# Reading a Nanobody Interface with a DUF2007 Protein

The target is a DUF2007 domain-containing protein from Bacteroidota, and the sequence used here may be just one domain of it.

Target sequence: MEGWVCVYTSIQLHKVEMIRGILDENGITAIVVNKQDSVYLIGEIELFVSYDDAFNANQIINSNEKSE

Starting nanobody (VHH) sequence: QVQLQESGGGLVQAGGSLRLSCTTSGFSFNPYIMSWFRQAPGEEREFVGAIGPRYGRTDYADSVEGRFTISRDNAKNTFYLQMNSLKTEDTAVYYCARANFRIVGIYNERFYDVWGQGTQVTVSS

The two are predicted to dock like this:
């Protein structure tokens, strides 16, 4: 995806979807790309945002992890 | 050739101040997330702070927040780390780095693809 960058990965889809929801609440559009092998579940699930949103997205993700 | 060069390191007494510079060649740093990292002897490189591309948003490691400030001068293609209230634990080699365009994170060194050679900062008591 031109102009889009990965800011989060996890092997667990529910974690990626939770982060996408948090970014959405903050006005950041994020796209989930599931690269896991459907048979062996090898690989990671990736979350992409526009490069212009990448810094803010990183701060939001980091703040969420610290508040747990 | 894409290159980063740090300067401004040296010996300074605790409580003192020092300003590091990072000059880029082969690219304009303006569209990139740029960061400072540091490494003390025998330790892993640790995040110091980063500056974003558009509004110059910054973020800092907890250990330096309130004492260190990142800024840039687009006309000089130069990016700075102002270090105030220096402590002996700030002694390290300081590196500037450019974030990867494919996979972007700001806190871990693995997300940076261009690095300077480093400049030594030594804080004496």
């Amino acid at each position: 995806m031109e102009g889009w960058v990965c800011v989060y990965t996890s092997i667990q889809l529910h974690k990626v979807e939770m982060i996408r929801g948090i970014l959405d609440e903050n006005g950041i559009t994020a796209i989930v790309v599931n690269k896991q092998d459907s048979v062996y579940l090898i690989g990671e699930i990736e979350l992409f945002v526009s490069y212009d949103d990448a810094f803010n997205a990183n701060q939001i993700i980091n703040s969420n992890e610290k508040s747990e | 050739q894409v290159q980063l060069q740090e300067s401004g390191g040296g010996l300074v007494q605790a409580g003192g101040s020092l300003r590091l510079s990072c000059t880029t060649s082969g690219f304009s740093f303006n569209p990139y997330i740029m960061s400072w990292f540091r490494q003390a002897p025998g330790e892993e490189r640790e995040f110091v702070g980063a500056i974003g591309p558009r509004y110059g948003r910054t973020d800092y490691a907890d250990s330096v927040e309130g004492r260190f400030t990142i800024s840039r001068d687009n006309a000089k293609n130069t990016f700075y780390l102002q270090m105030n209230s220096l402590k002996t634990e700030d002694t390290a080699v300081y590196y500037c780095a450019r974030a990867n365009f494919r996979i972007v994170g700001i806190y871990n060194e693995r997300f940076y693809d261009v690095w300077g050679q480093g400049t030594q900062v030594t804080v004496s008591s």

The site on the target has two parts. Strands contribute V5 through T9 and E46, while a helical stretch contributes Y51, D52, A54, F55, N56, N58, Q59, N62 and K66. Residues are numbered sequentially along each chain, not by an antibody scheme.

All structures and binding outcomes here are computer predictions, not measurements. Each candidate makes one substitution in the working design, the best nanobody so far, which at first is the starting sequence.

## 1. T58R

Q: What happens when T58, in the nanobody's CDR2, becomes arginine?

A: Predicted affinity decreases sharply. T58 only grazes target F55 and Q59, yet with arginine there the nanobody has no reliable modelled position. Such light contacts do not explain the loss, though a long, charged side chain may be hard to accommodate.

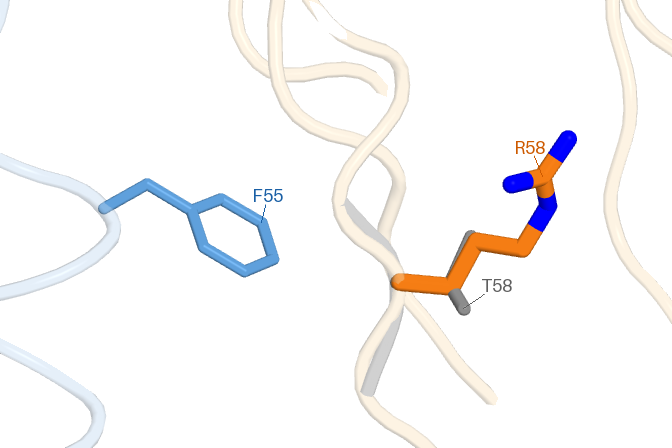
T58R is laid onto the earlier design's pose near target F55, with the old side chain gray, the new one orange and the target blue. Only one of the repeated predictions is pictured each time, with dashes for its possible hydrogen bonds; only those that persist from model to model count as bonds in the text.

## 2. I103R

Q: How does arginine fare in place of the hydrophobic I103 in CDR3?

A: It gives a large predicted gain, and this candidate becomes the working design. Isoleucine rests against target C6. Arginine keeps that contact, extends along target V7 and Y8, and hydrogen bonds to the V7 backbone. Its length and polar tip probably suit the exposed strand, enough to outweigh the loss of a backbone hydrogen bond between binder R102 and target C6.

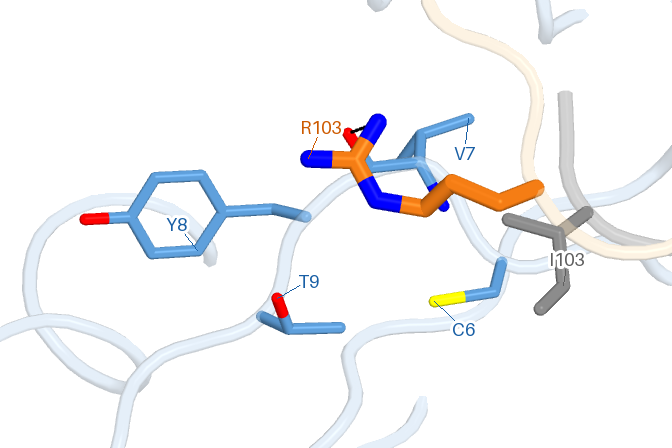
I103R is shown with target C6, V7, Y8 and T9.

## 3. Y32I

Q: In CDR1, what follows from trading the aromatic Y32 for isoleucine?

A: The candidate is a far poorer predicted binder. Tyrosine makes only slight contact with target Y51, but the isoleucine variant cannot be placed with confidence. The ring may help shape the binder's own loops, a role that target contacts would not reveal.

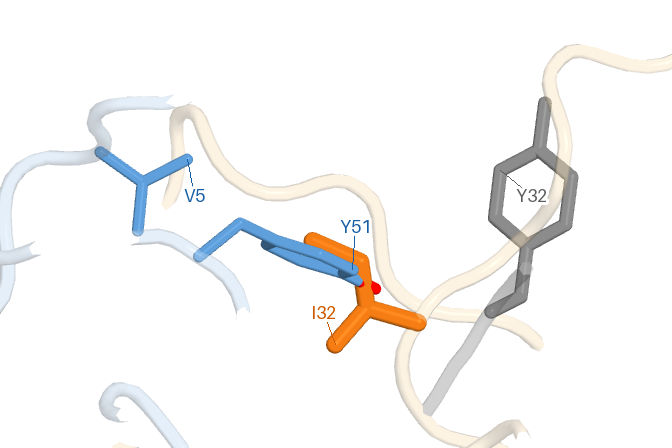
Y32I is overlaid on the earlier pose beside target V5 and Y51.

## 4. R103D

Q: Suppose the charge at binder position 103 is reversed, from arginine to aspartate. What then?

A: A large predicted loss follows. Arginine lies along target C6, V7 and Y8, whereas aspartate yields no dependable complex. It is much shorter and cannot donate a side-chain hydrogen bond to the V7 backbone, so reach may matter as much as charge.

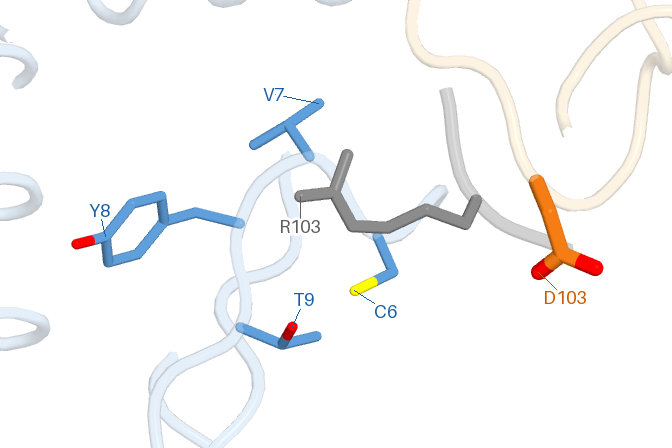
R103D appears alongside target C6, V7, Y8 and T9.

## 5. A50I

Q: What does enlarging CDR2's A50 to isoleucine do?

A: It is predicted to destabilize the complex severely. Alanine's methyl group sits against target F55, and no convincing arrangement emerges with isoleucine. Both residues are hydrophobic, so the likely problem is a lack of room beside the ring.

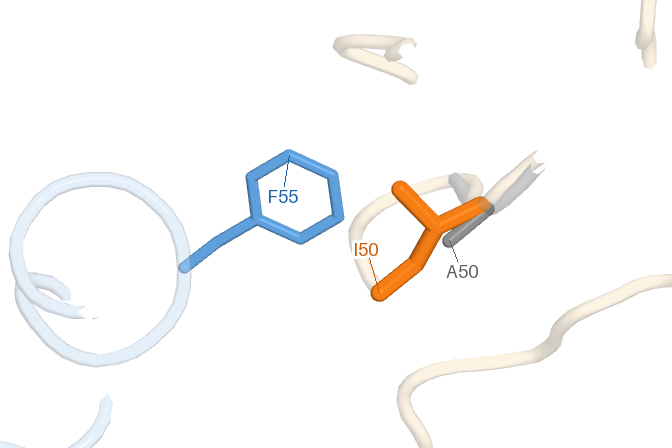
A50I is superimposed on the earlier pose next to target F55.

## 6. I106R

Q: How does the complex respond when another CDR3 isoleucine, I106, becomes arginine?

A: Predicted affinity falls steeply. I106 lies against target F55 and N58 and also makes a backbone hydrogen bond to N58. With arginine, the binding geometry is uncertain. The exchange that helps at position 103 may here push a charge into a spot that favors nonpolar packing.

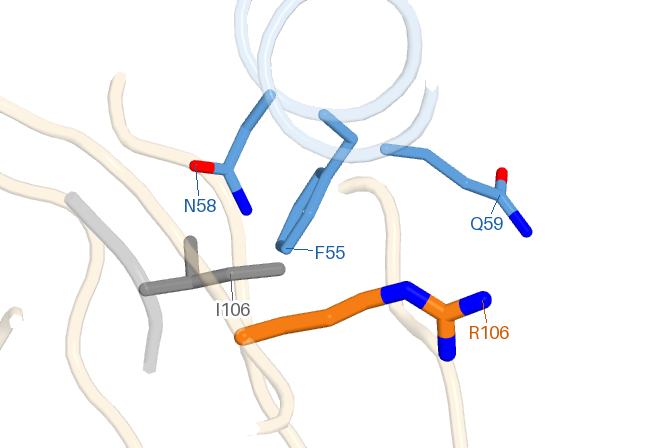
I106R is shown among target F55, N58 and Q59.

## 7. I106W

Q: And if binder I106 becomes tryptophan, a large aromatic residue?

A: This too is a much poorer predicted binder. No trustworthy structure shows tryptophan taking over isoleucine's contacts with target F55 and N58. Hydrophobic character alone seems insufficient, and the broad, rigid ring may simply not fit.

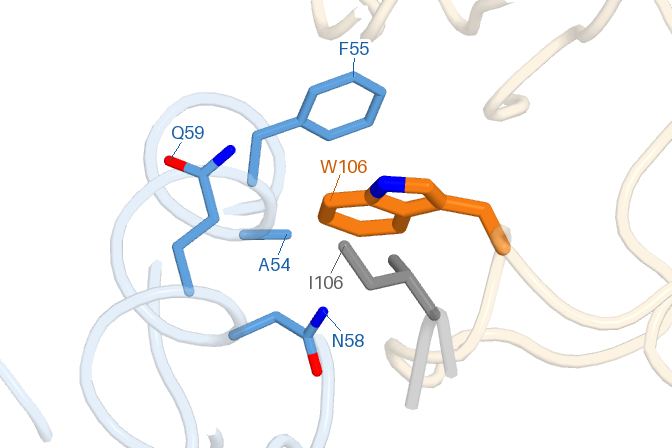
I106W is drawn with target A54, F55, N58 and Q59.

## 8. R57T

Q: What comes of shortening R57 in CDR2 to threonine?

A: Predicted affinity is essentially unchanged, and the working design keeps R57. Arginine contacts target F55 and N56, while threonine retains only F55. Elsewhere, binder Y107 gains contact with target Q59. Either that compensates, or arginine's charge and reach contribute little here.

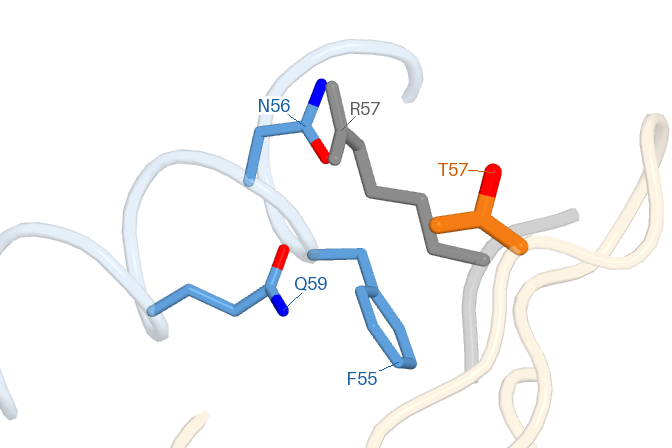
R57T appears beside target F55, N56 and Q59.

## 9. F101Y

Q: Changing CDR3's F101 to tyrosine adds a hydroxyl group. What is the effect?

A: The effect is a large predicted loss. Phenylalanine leans on target Y51, but the tyrosine variant has no well-defined placement. The hydroxyl might crowd its surroundings or lack a hydrogen-bond partner, though the contacts do not settle this.

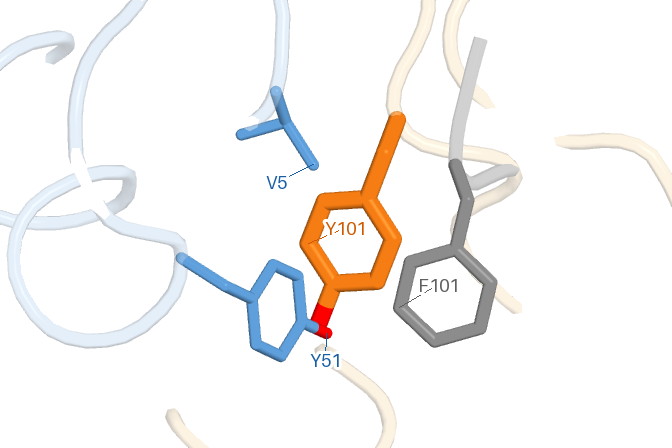
F101Y is laid onto the earlier pose with target V5 and Y51.

## 10. R57Y

Q: Back in CDR2, how does tyrosine do in place of R57?

A: It is predicted to destabilize the complex greatly. Arginine's packing against target F55 and N56 gives way to an unresolved binding mode. Since threonine is tolerated, the missing charge is an unlikely cause. More plausibly, a stiff ring cannot fit where a flexible or small side chain can.

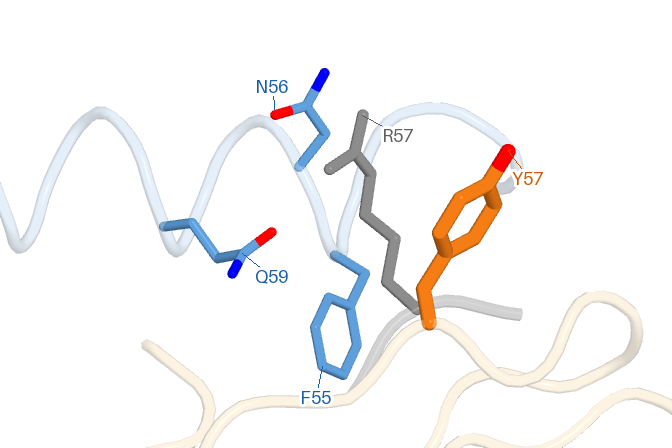
R57Y is overlaid on the earlier pose near target F55, N56 and Q59.

## 11. I33V

Q: What if I33 in CDR1 is trimmed by one carbon, to valine?

A: Predicted affinity decreases by a wide margin. I33 presses against target F55 and makes a backbone hydrogen bond to target Y51, and the valine variant cannot be reliably positioned. Valine offers the same backbone groups, which suggests that the side chain's reach toward F55 matters.

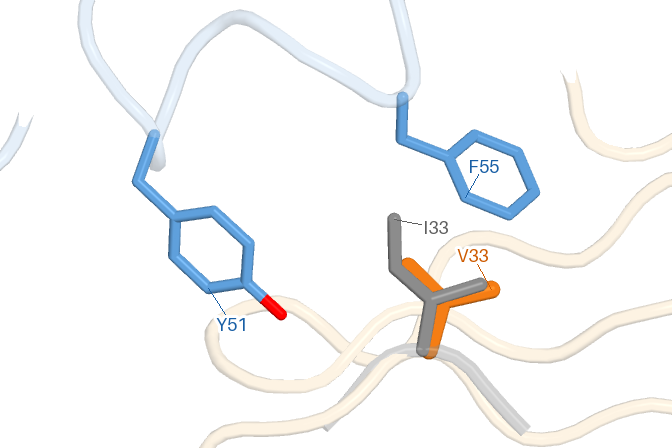
I33V is set on the earlier pose beside target Y51 and F55.

## 12. I106S

Q: How does a small, polar serine perform in place of binder I106?

A: It makes a far poorer predicted binder. The modelled complex becomes unreliable, and serine is probably too small to cover target F55 and N58 as isoleucine does. Taken with arginine and tryptophan, this points to a need for a medium-sized nonpolar side chain.

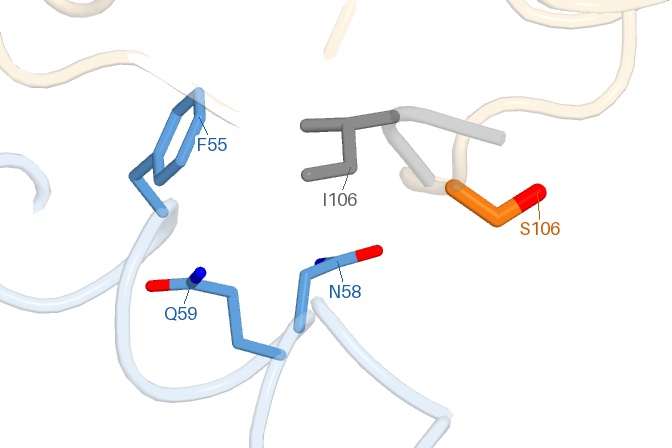
I106S is superimposed on the earlier pose with target F55, N58 and Q59.

## 13. G52V

Q: G52 in CDR2 has no side chain. What happens when it becomes valine?

A: The predicted loss is large. Glycine just brushes target F55, and with valine no credible docking emerges. The branched side chain may collide with that ring, or the loop may need a backbone shape that glycine adopts more easily.

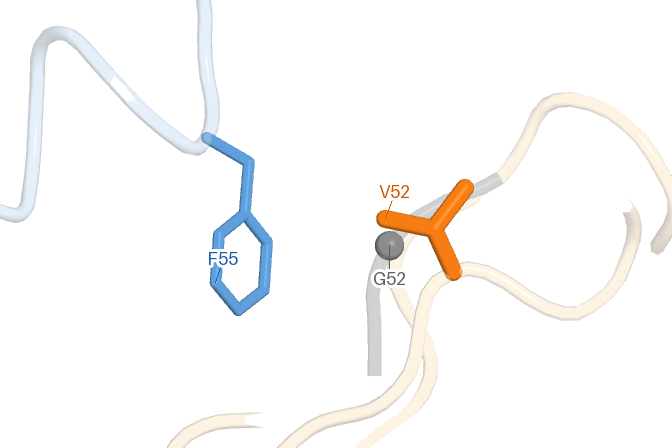
G52V is laid onto the earlier pose next to target F55.

## 14. F101P

Q: What does proline do in place of F101 in CDR3?

A: Predicted affinity increases, and F101P joins I103R in the working design. Phenylalanine's packing against target Y51 shrinks to proline's faint contact with V5 and Y51, and binder I33 loses its backbone hydrogen bond to Y51. In return, binder R102 regains its backbone bond with target C6, and binder Y107 meets target Q59.

Proline restricts the backbone and may hold CDR3 in a shape suited to pairing with the strand. An aromatic ring thus appears dispensable here, and tyrosine's trouble more likely comes from what it adds.

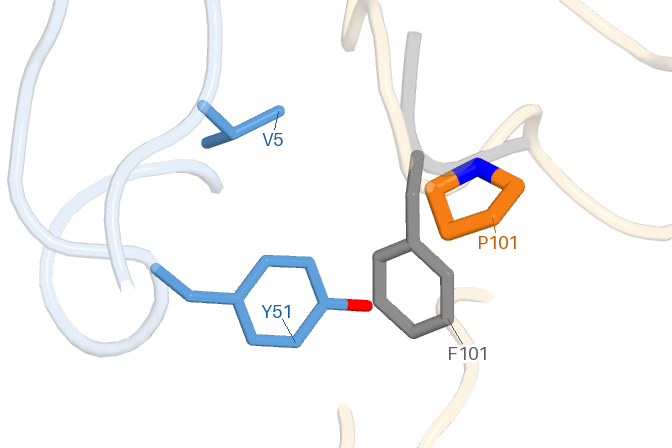
F101P is shown with target V5 and Y51.

## 15. R103T

Q: With proline in the loop, what results from changing binder R103 to threonine?

A: Predicted affinity drops heavily. In this working design, arginine contacts target C6 and V7 and hydrogen bonds to the V7 backbone. Threonine leaves the nanobody's placement in doubt. A short neutral residue fares badly just as a short acidic one does, supporting the idea that this position rewards reach.

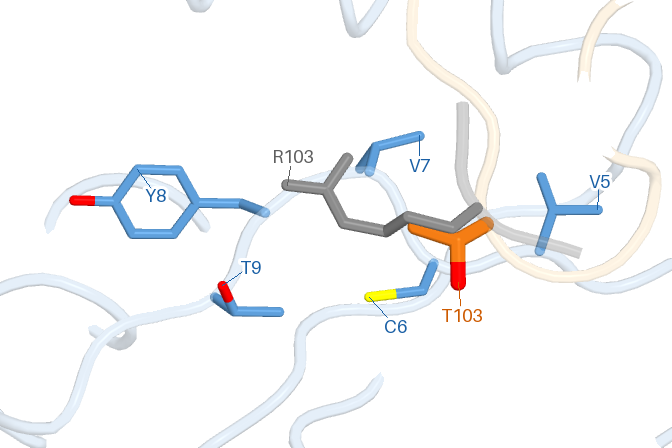
R103T is drawn along target V5 through T9.

## 16. G105R

Q: What is the result of replacing CDR3's G105 with arginine?

A: The candidate is a better predicted binder, and G105R is carried forward. Glycine scarcely meets target N58, whereas arginine lies against target V7. Binder Y107 loses its contact with target Q59. The gain plausibly comes from arginine's long hydrocarbon stem covering more of the strand, since R105 shows no salt bridge.

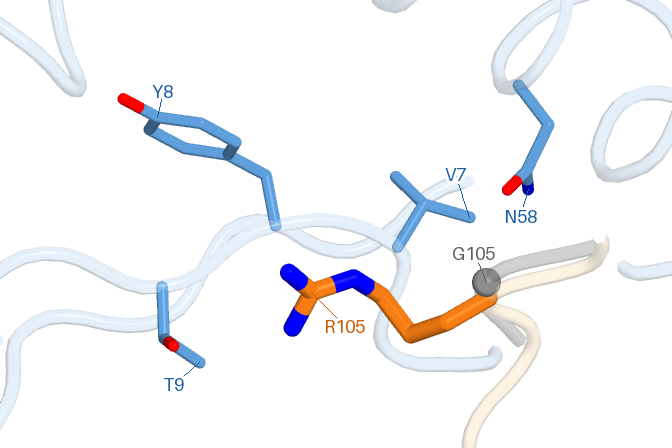
G105R appears with target V7, Y8, T9 and N58.

## 17. Y107S

Q: What happens when Y107 in CDR3 becomes serine, another residue with a hydroxyl group?

A: The substitution is predicted to destabilize the complex strongly. Tyrosine rests on target N58 and N62, and the serine variant finds no dependable position. The ring probably supplies reach and packing surface that a hydroxyl on a short side chain cannot.

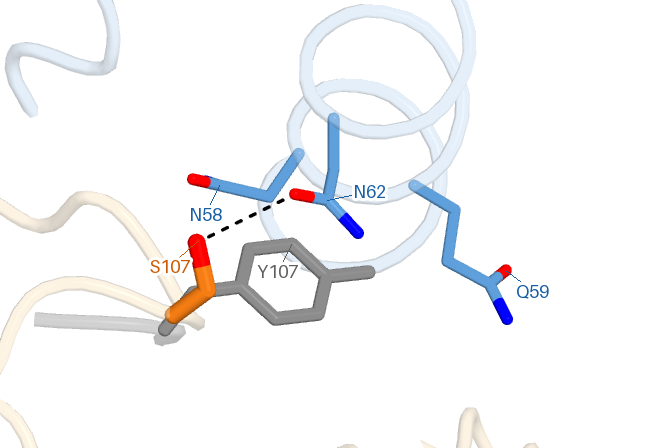
Y107S is shown near target N58, Q59 and N62.

## The resulting design and what the target wants

The best design of the series is F101P/I103R/G105R, a far better predicted binder than the start, with a confidently modelled interface.

Final sequence: QVQLQESGGGLVQAGGSLRLSCTTSGFSFNPYIMSWFRQAPGEEREFVGAIGPRYGRTDYADSVEGRFTISRDNAKNTFYLQMNSLKTEDTAVYYCARANPRRVRIYNERFYDVWGQGTQVTVSS

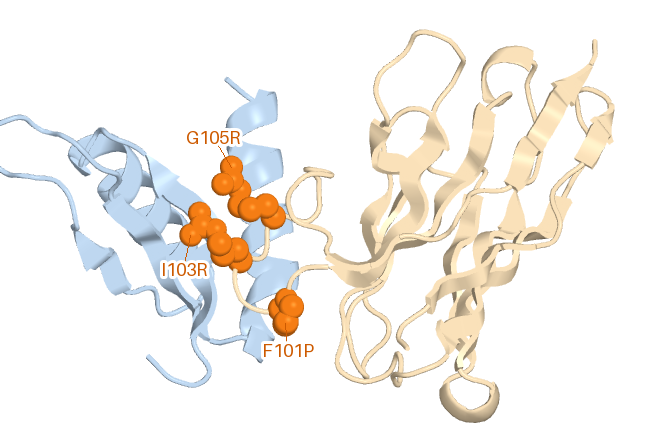
The whole final complex shows the target in pale blue and the binder in pale orange, with the F101P/I103R/G105R side chains as orange spheres.

Along the target's strand, the predictions favor backbone pairing reinforced by long side chains. Binder R102 and V104 form backbone hydrogen bonds with target C6, and V104 also nestles against target V5 and A54. Arginine is favored at binder position 103, where in the final model it contacts target C6 and forms a salt bridge with E46, and at 105, where it covers target V7. Proline is preferred at 101, probably for loop shape.

On the helical side, the predictions favor a close fit around target F55, which binder I33, A50, R57, D59 and I106 surround. That means isoleucine at 33 and 106, very small residues at 50 and 52, and either arginine or threonine at 57. Tyrosine at 107 extends the contact to target N58 and N62. Salt bridges from binder R54 to target D52 and from binder D62 to target K66 also appear, though no candidate tests them.

The predictions argue against adding bulk around target F55, placing a charged or small polar residue at binder position 106, and shortening the side chains at 33, 103 or 107. They also disfavor tyrosine at 101 and support keeping binder Y32 and T58, since a light contact does not mean that a position is free to change.